Scientist: The target is the bacterial flagellar protein FlbD.

Target sequence: MIQVTRFNGATYFLNAELIQSVEATPDTVITLVNHEKVVVKESVSQILSEFIQYQRLIHNPTLELPYNGEA

Starting minibinder: SARRRKLKRLVKSMIQAMYQEVLEWKARTARLEAAPDAGSPRSRRAIASLKASIRHDERLIPIFEQDFLDIFIND

Predicted complex (target, then binder):
């Protein structure tokens, strides 16, 4: 799951597997596989960071998010 | 496989979009620096914010390009 923030300030979780494309026009627009477009406050670099971290989690299942939250 | 090729294209397109972000931010910074009110507190804050964003993306682009190879080449 990737957390995104819409311009109204509402936060929601996006299934990374549903992302078809991401563009900067100049706002960040995520196009989903169902062709729905989501305009978000995060920069493309933020979206890509979360996307790559998600892909690392499914590539290495021993790497868990709560693992870093113990502090 | 078709899924892996889709992931590679998506990540590459996002890195390209980061380059476009940087170009836009650099153009906006240049316009602000050339304006008569470039020294105002409002303009200085906007310029500093843009420069921080540019530095952030420029540092991350080569890192993401390397991570792209590590994640997808080894799968």
């Amino acid at each position: 799951m990737i957390q995104v923030t819409r311009f109204n300030g509402a936060t929601y979780f996006l299934n990374a597997e549903l992302i078809q494309s991401v563009e900067a026009t100049p706002d960040t627009v995520i196009t989903l596989v169902n062709h729905e477009k989501v305009v978000v406050k995060e920069s493309v670099s933020q979206i890509l960071s979360e996307f790559i971290q998600y892909q690392r989690l499914i590539h290495n299942p021993t790497l868990e998010l709560p693992y870093n939250g113990e502090a | 496989s078709a899924r892996r090729r889709k992931l590679k294209r998506l990540v590459k397109s996002m890195i390209q979009a980061m380059y476009q972000e940087v170009l836009e931010w650099k153009a906006r910074t240049a316009r602000l620096e050339a304006a008569p009110d470039a020294g105002s507190p409002r303009s200085r804050r906007a310029i500093a914010s843009l420069k921080a964003s540019i530095r952030h993306d420029e540092r991350l682009i080569p890192i993401f390009e390397q991570d792209f190879l590590d994640i997808f080449i080894n799968d």

All structures and effects here are computed predictions, not measurements, and real binding may differ.

Does changing the binder's Leu10 to Ile hurt or help binding?

Colleague: Neither, by prediction. In the binder's first helix, Leu10 rests against the target's Ile19, Ser21 and Phe51. Ile loses Ser21 but keeps the hydrophobic partners, which may be what matters. Elsewhere, binder Ala17 and Glu24 pick up target Glu23 and Pro26, respectively. Leu10 stays.

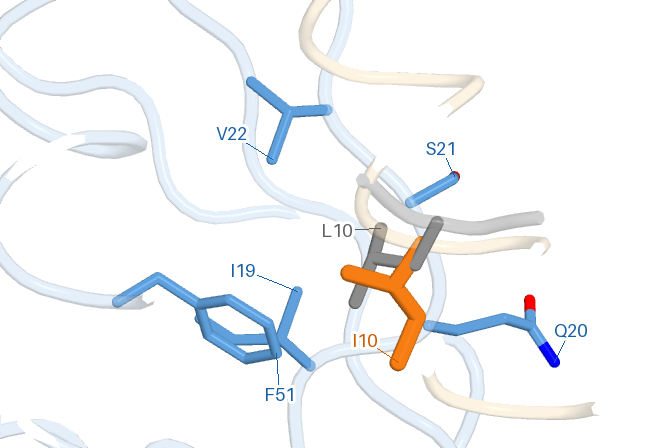
Leu10 to Ile, with the old side chain gray, the new one orange, and target Ile19, Gln20, Ser21, Val22 and Phe51 blue. The close-ups each come from a single predicted structure, whose polar contacts are dashed; a bond that most other predictions lack is treated as absent in the text.

Scientist: How does binder Met14 to Val affect affinity?

Colleague: Predicted affinity decreases. Met14 reaches from the first helix into a hydrophobic patch of target Val22, Leu48 and Phe51. Val may be too short for that, though this mutant cannot be placed reliably enough to tell. Met14 is kept.

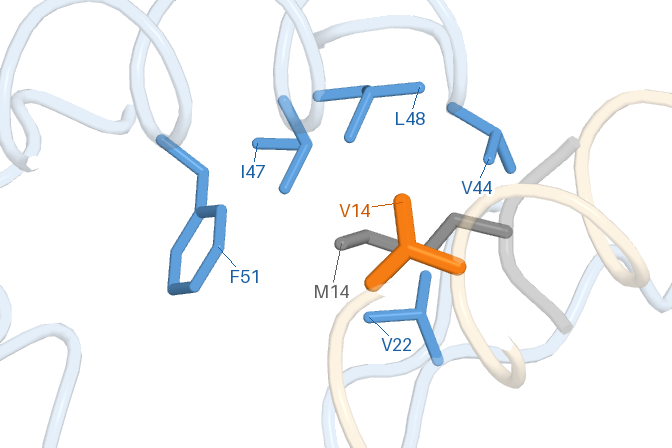
Met14 to Val, with target Val22, Val44, Ile47, Leu48 and Phe51.

Scientist: What does binder Glu24 to Asn do to the strength of the complex?

Colleague: It is predicted to strengthen it. Glu24, on the first helix, has no lasting contact, whereas Asn hydrogen-bonds to the backbone of target Ala24 and leans on target Pro26. Binder Glu21 and Trp25 also gain contact with target Ser43. A short, neutral amide seems to suit this exposed backbone. Asn24 enters the working design.

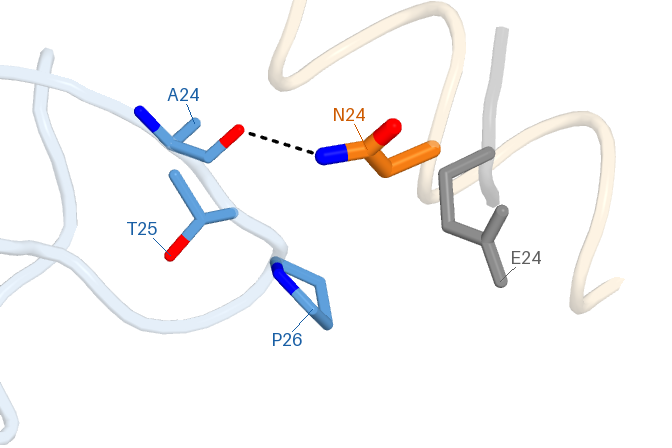
Glu24 to Asn, with target Ala24, Thr25 and Pro26.

Scientist: What's the binding outcome of Glu21 to Asn, a turn earlier in the binder?

Colleague: A predicted reduction. Glu21 lies against target Ser43 and Val44 and hydrogen-bonds to the Val44 backbone. Asn, probably too short, only grazes target Ala24 and Val44. Binder Asn24 and Trp25 lose their new contacts too, so Glu21 remains.

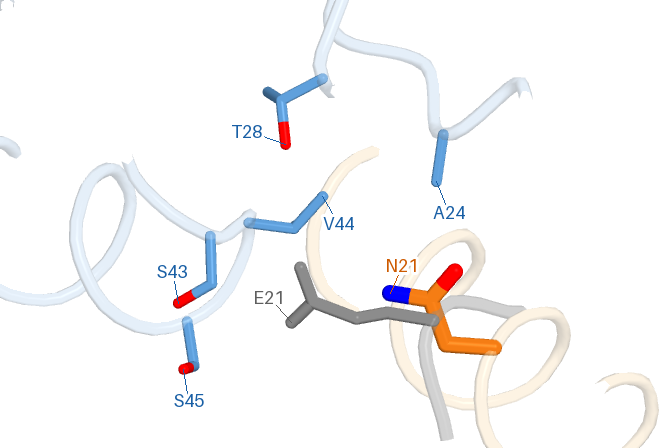
Glu21 to Asn, with target Ala24, Thr28, Ser43, Val44 and Ser45.

Scientist: Does Asp57 to Asn, in the binder's second helix, hurt or help?

Colleague: It is expected to hurt. Asp57 hydrogen-bonds to target Ser45, which Asn merely brushes, and binder Trp25 comes away from target Ser43. Since the two side chains are similar in size, the charged carboxylate is probably the better partner for the serine. Asp57 stays.

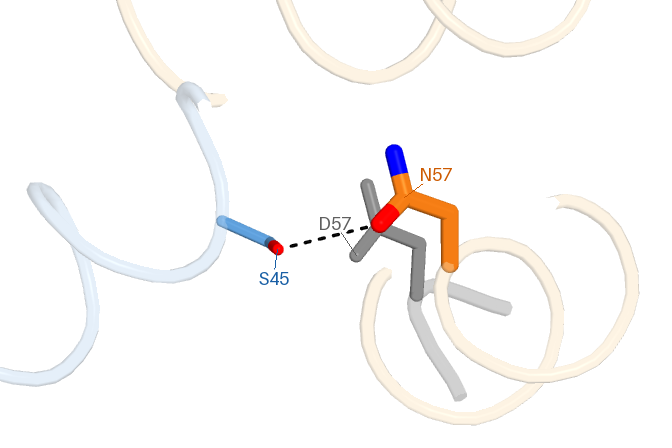
Asp57 to Asn, with target Ser45.

Scientist: What is the effect of binder Ala17 to Tyr on affinity?

Colleague: Computed affinity drops sharply. Ala17, on the first helix, sits against target Val44, where an aromatic ring may have no room. That is only an inference, as the mutant's placement is uncertain. The working design keeps Ala17.

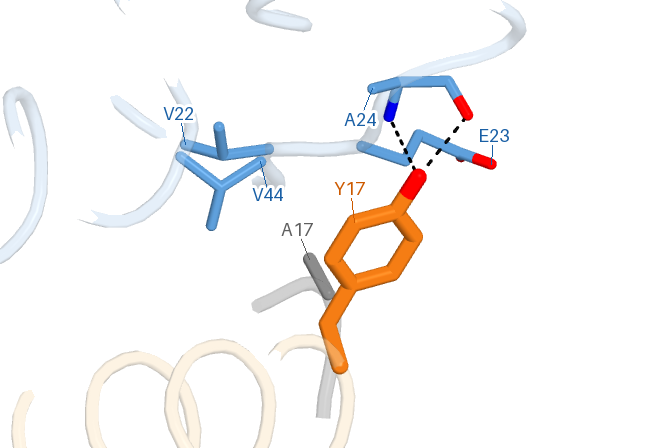
Ala17 to Tyr, with target Val22, Glu23, Ala24 and Val44.

Scientist: What does binder His56 to Lys do to the complex?

Colleague: Nothing notable is predicted. His56, on the second helix, only skims target Ser45, and Lys finds no stable partner, so there seems little to lose. His56 stays.

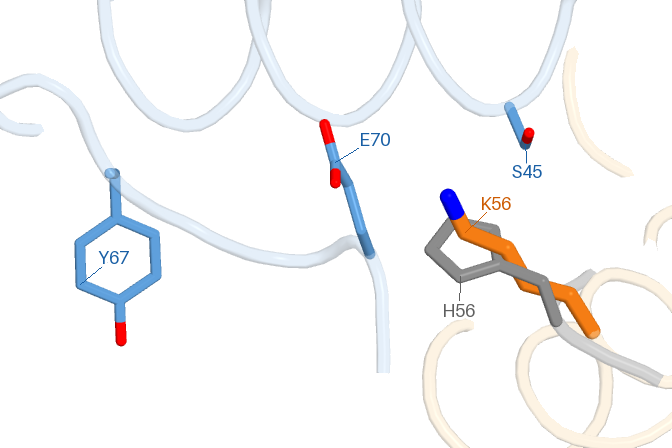
His56 to Lys, with target Ser45, Tyr67 and Glu70.

Scientist: What's the outcome of Met18 to Val in the binder's first helix?

Colleague: A predicted improvement. Both side chains nestle against target Val44 and Ser45, and binder Ala17 actually loses its contact with that valine, so the contacts don't explain the gain. Perhaps compact Val fills the space with less flexibility to give up. Val18 is carried forward.

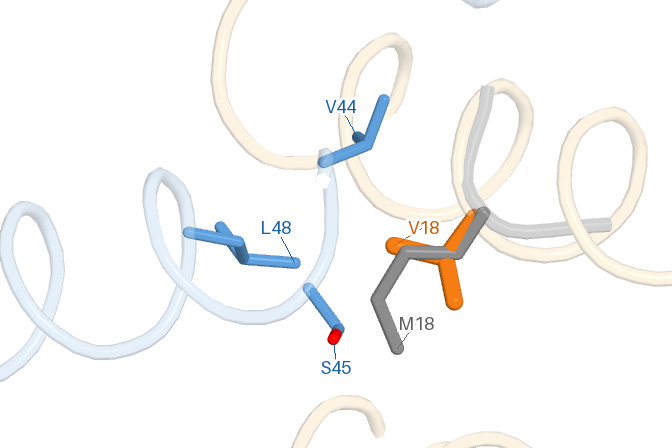
Met18 to Val, with target Val44, Ser45 and Leu48.

Scientist: Does Asp75 to Asn, at the binder's C-terminus, hurt or help?

Colleague: It helps, according to the model. Neither residue holds a contact with the target from this terminal loop, so the cause is unclear, though removing a negative charge may matter. Asn75 joins the working design.

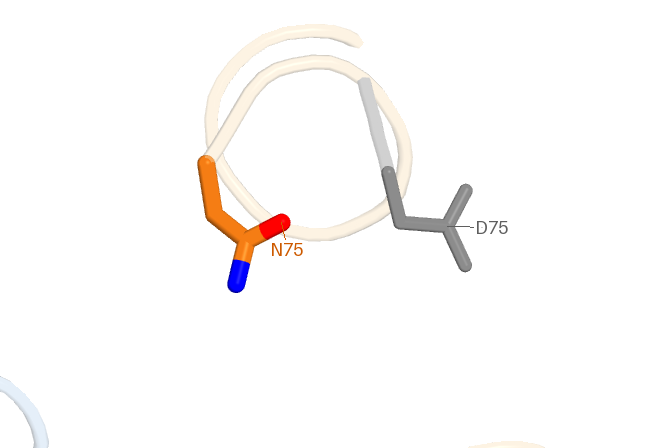
Asp75 to Asn, with the old binder laid onto the new pose and no target residue near enough to draw.

Scientist: How does binder Met14 to Trp affect affinity?

Colleague: Modelled affinity decreases. Trp keeps Met's target partners Val22, Leu48 and Phe51, adds Ile19 and Ile47, and hydrogen-bonds to the Val44 backbone, yet the extra contacts bring no net benefit. With Val also worse, this patch may prefer a long, flexible chain to a short or rigid one. Met14 stays.

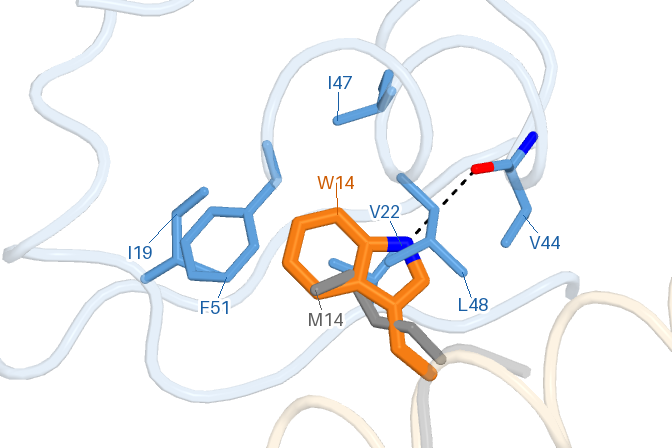
Met14 to Trp, with target Ile19, Val22, Val44, Ile47, Leu48 and Phe51.

Scientist: What does binder Arg3 to Lys do to the strength of the complex?

Colleague: Nothing notable, by prediction. From the start of the first helix, either positive side chain forms a salt bridge with target Glu17. A bridge between binder Asp70 and target Arg56 disappears at no evident cost. Arg3 is retained.

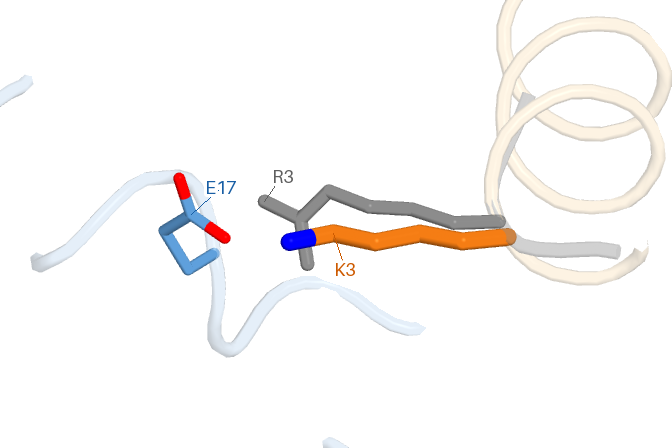
Arg3 to Lys, with target Glu17.

Scientist: What's the binding outcome of Phe64 to Met in the binder's second helix?

Colleague: An expected reduction. Phe64 covers Ser45, Leu48, Ser49 and Ile52 along the target's helix. Met misses Ile52, and binder Asp70 and Ile71 both let go of target Arg56. The broad ring likely spans this surface better than a thin chain. Phe64 remains.

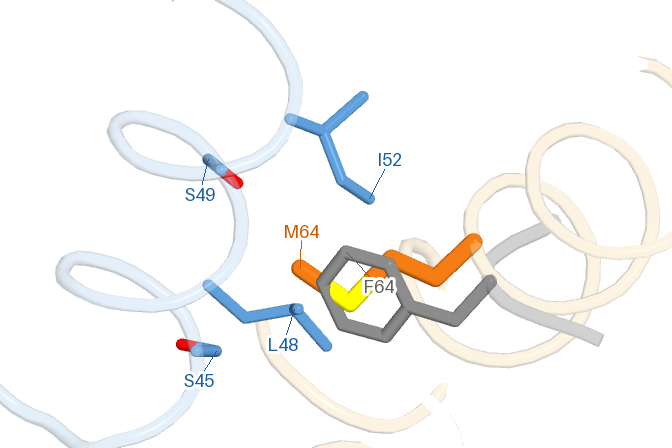
Phe64 to Met, with target Ser45, Leu48, Ser49 and Ile52.

Scientist: Does binder Leu7 to Ala hurt or help?

Colleague: It is predicted to help. Leu7 touches target Phe51 and Gln55, and Ala keeps only Phe51. However, binder Arg4 now hydrogen-bonds to target His59, and binder Lys6 to the backbone of target Glu17 and Ile19. The smaller side chain may let this end of the first helix settle closer. Ala7 is adopted.

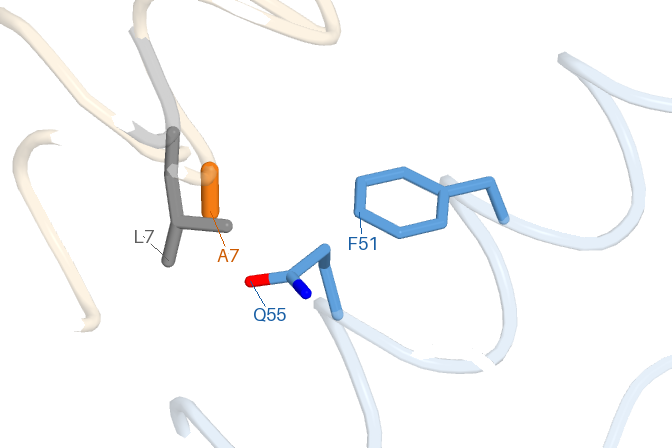
Leu7 to Ala, with target Phe51 and Gln55.

Scientist: What effect does binder Asn75 to Thr have on affinity?

Colleague: None discernible in the prediction. Asn75 by now lightly touches target His59, while Thr has no persistent contact. Both are neutral, which fits the idea that shedding Asp's charge is what counts here. Asn75 stays.

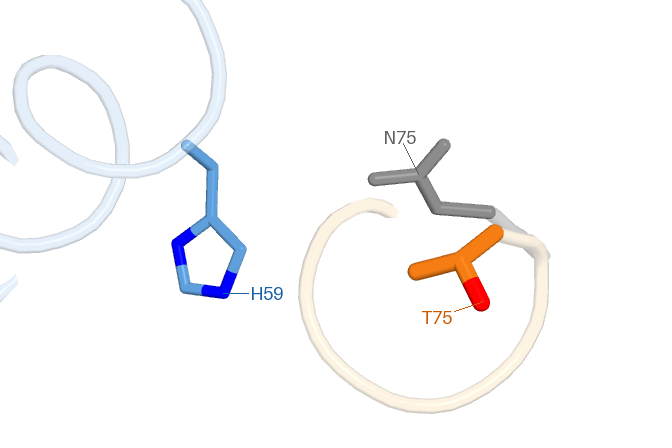
Asn75 to Thr, with target His59.

Scientist: What does binder Val18 to Tyr do to the complex?

Colleague: It is predicted to weaken it greatly. Val meets target Val44 and Ser45, but Tyr keeps only Ser45. Binder Glu21 loses its hold on target Ser43 and Val44, backbone hydrogen bond included, and a new contact between binder Ile15 and target Leu48 does not compensate. The ring probably wedges the surfaces apart, consistent with Val outdoing Met. Val18 stays.

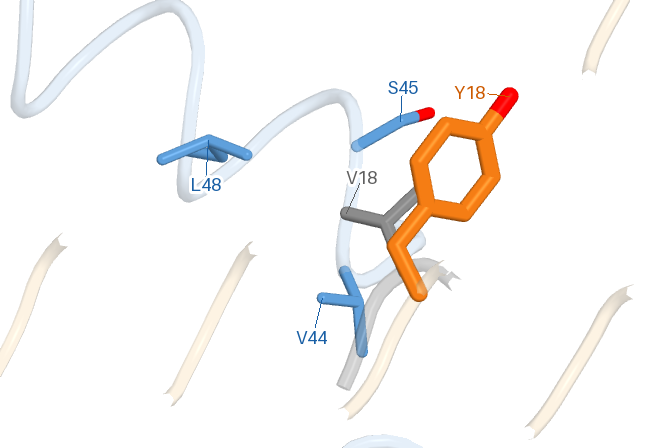
Val18 to Tyr, with target Val44, Ser45 and Leu48.

Scientist: What's the outcome of binder Arg3 to His?

Colleague: No meaningful shift in predicted binding. The salt bridge to target Glu17 fades to a glancing contact, and binder Ile71 leaves target His59. Since Arg, Lys and His fare alike, that bridge seems dispensable. Arg3 remains.

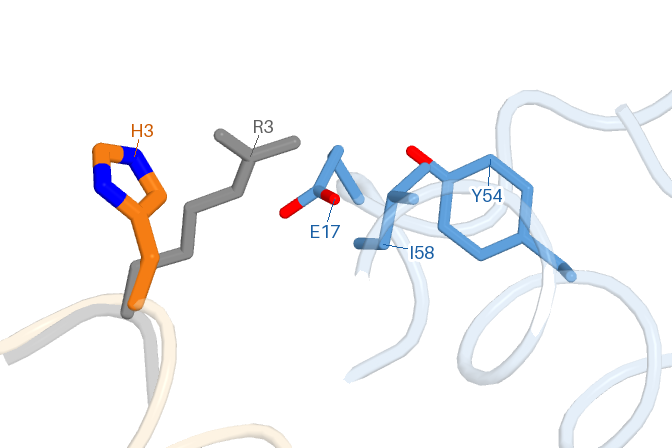
Arg3 to His, with target Glu17, Tyr54 and Ile58.

Scientist: Does the binder's Ser43 to Gly hurt or help?

Colleague: Neither, in the model. This second-helix position makes no sustained contact with the target as Ser or Gly, which probably explains the indifference. The working design is unchanged.

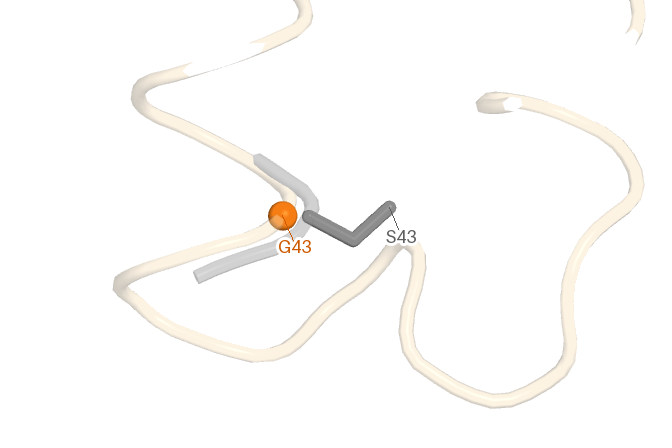
Binder Ser43 to Gly, with no target residue close enough to show.

Scientist: Which design comes out best overall?

Colleague: The one combining Leu7 to Ala, Met18 to Val, Glu24 to Asn and Asp75 to Asn. With these substitutions it is predicted to bind far better than the starting design, and its interface is modelled with confidence.

Its sequence: SARRRKAKRLVKSMIQAVYQEVLNWKARTARLEAAPDAGSPRSRRAIASLKASIRHDERLIPIFEQDFLDIFINN

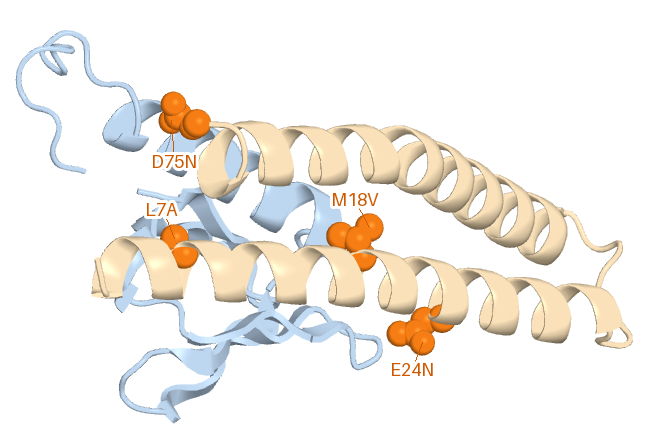
The whole final complex, with the target pale blue, the binder pale orange and the side chains that differ from the start as orange spheres.

Scientist: So what does this target want from a binder?

Colleague: The predictions favor well-fitted hydrophobic side chains over the target's Ile19, Val22, Val44, Leu48, Phe51 and Ile52. On the binder, that means Leu or Ile at 10, flexible Met at 14 and aromatic Phe at 64, with small residues alongside: Ala at 7 and 17, and Val at 18.

Around that core they favor hydrogen bonds, from binder Glu21 to the backbone of target Val44 and Ser45, from binder Asn24 to the backbone of target Ala24, and from binder Asp57 to target Ser45. A neutral residue is preferred at binder position 75, while 3, 43 and 56 tolerate the substitutions tried.

Above all, the predictions argue against bulky Tyr at binder positions 17 and 18. They also disfavor Val or Trp at 14, Met at 64, and trading the carboxylate at 21 or 57 for Asn. Fit appears to matter more to this target than simply adding contacts.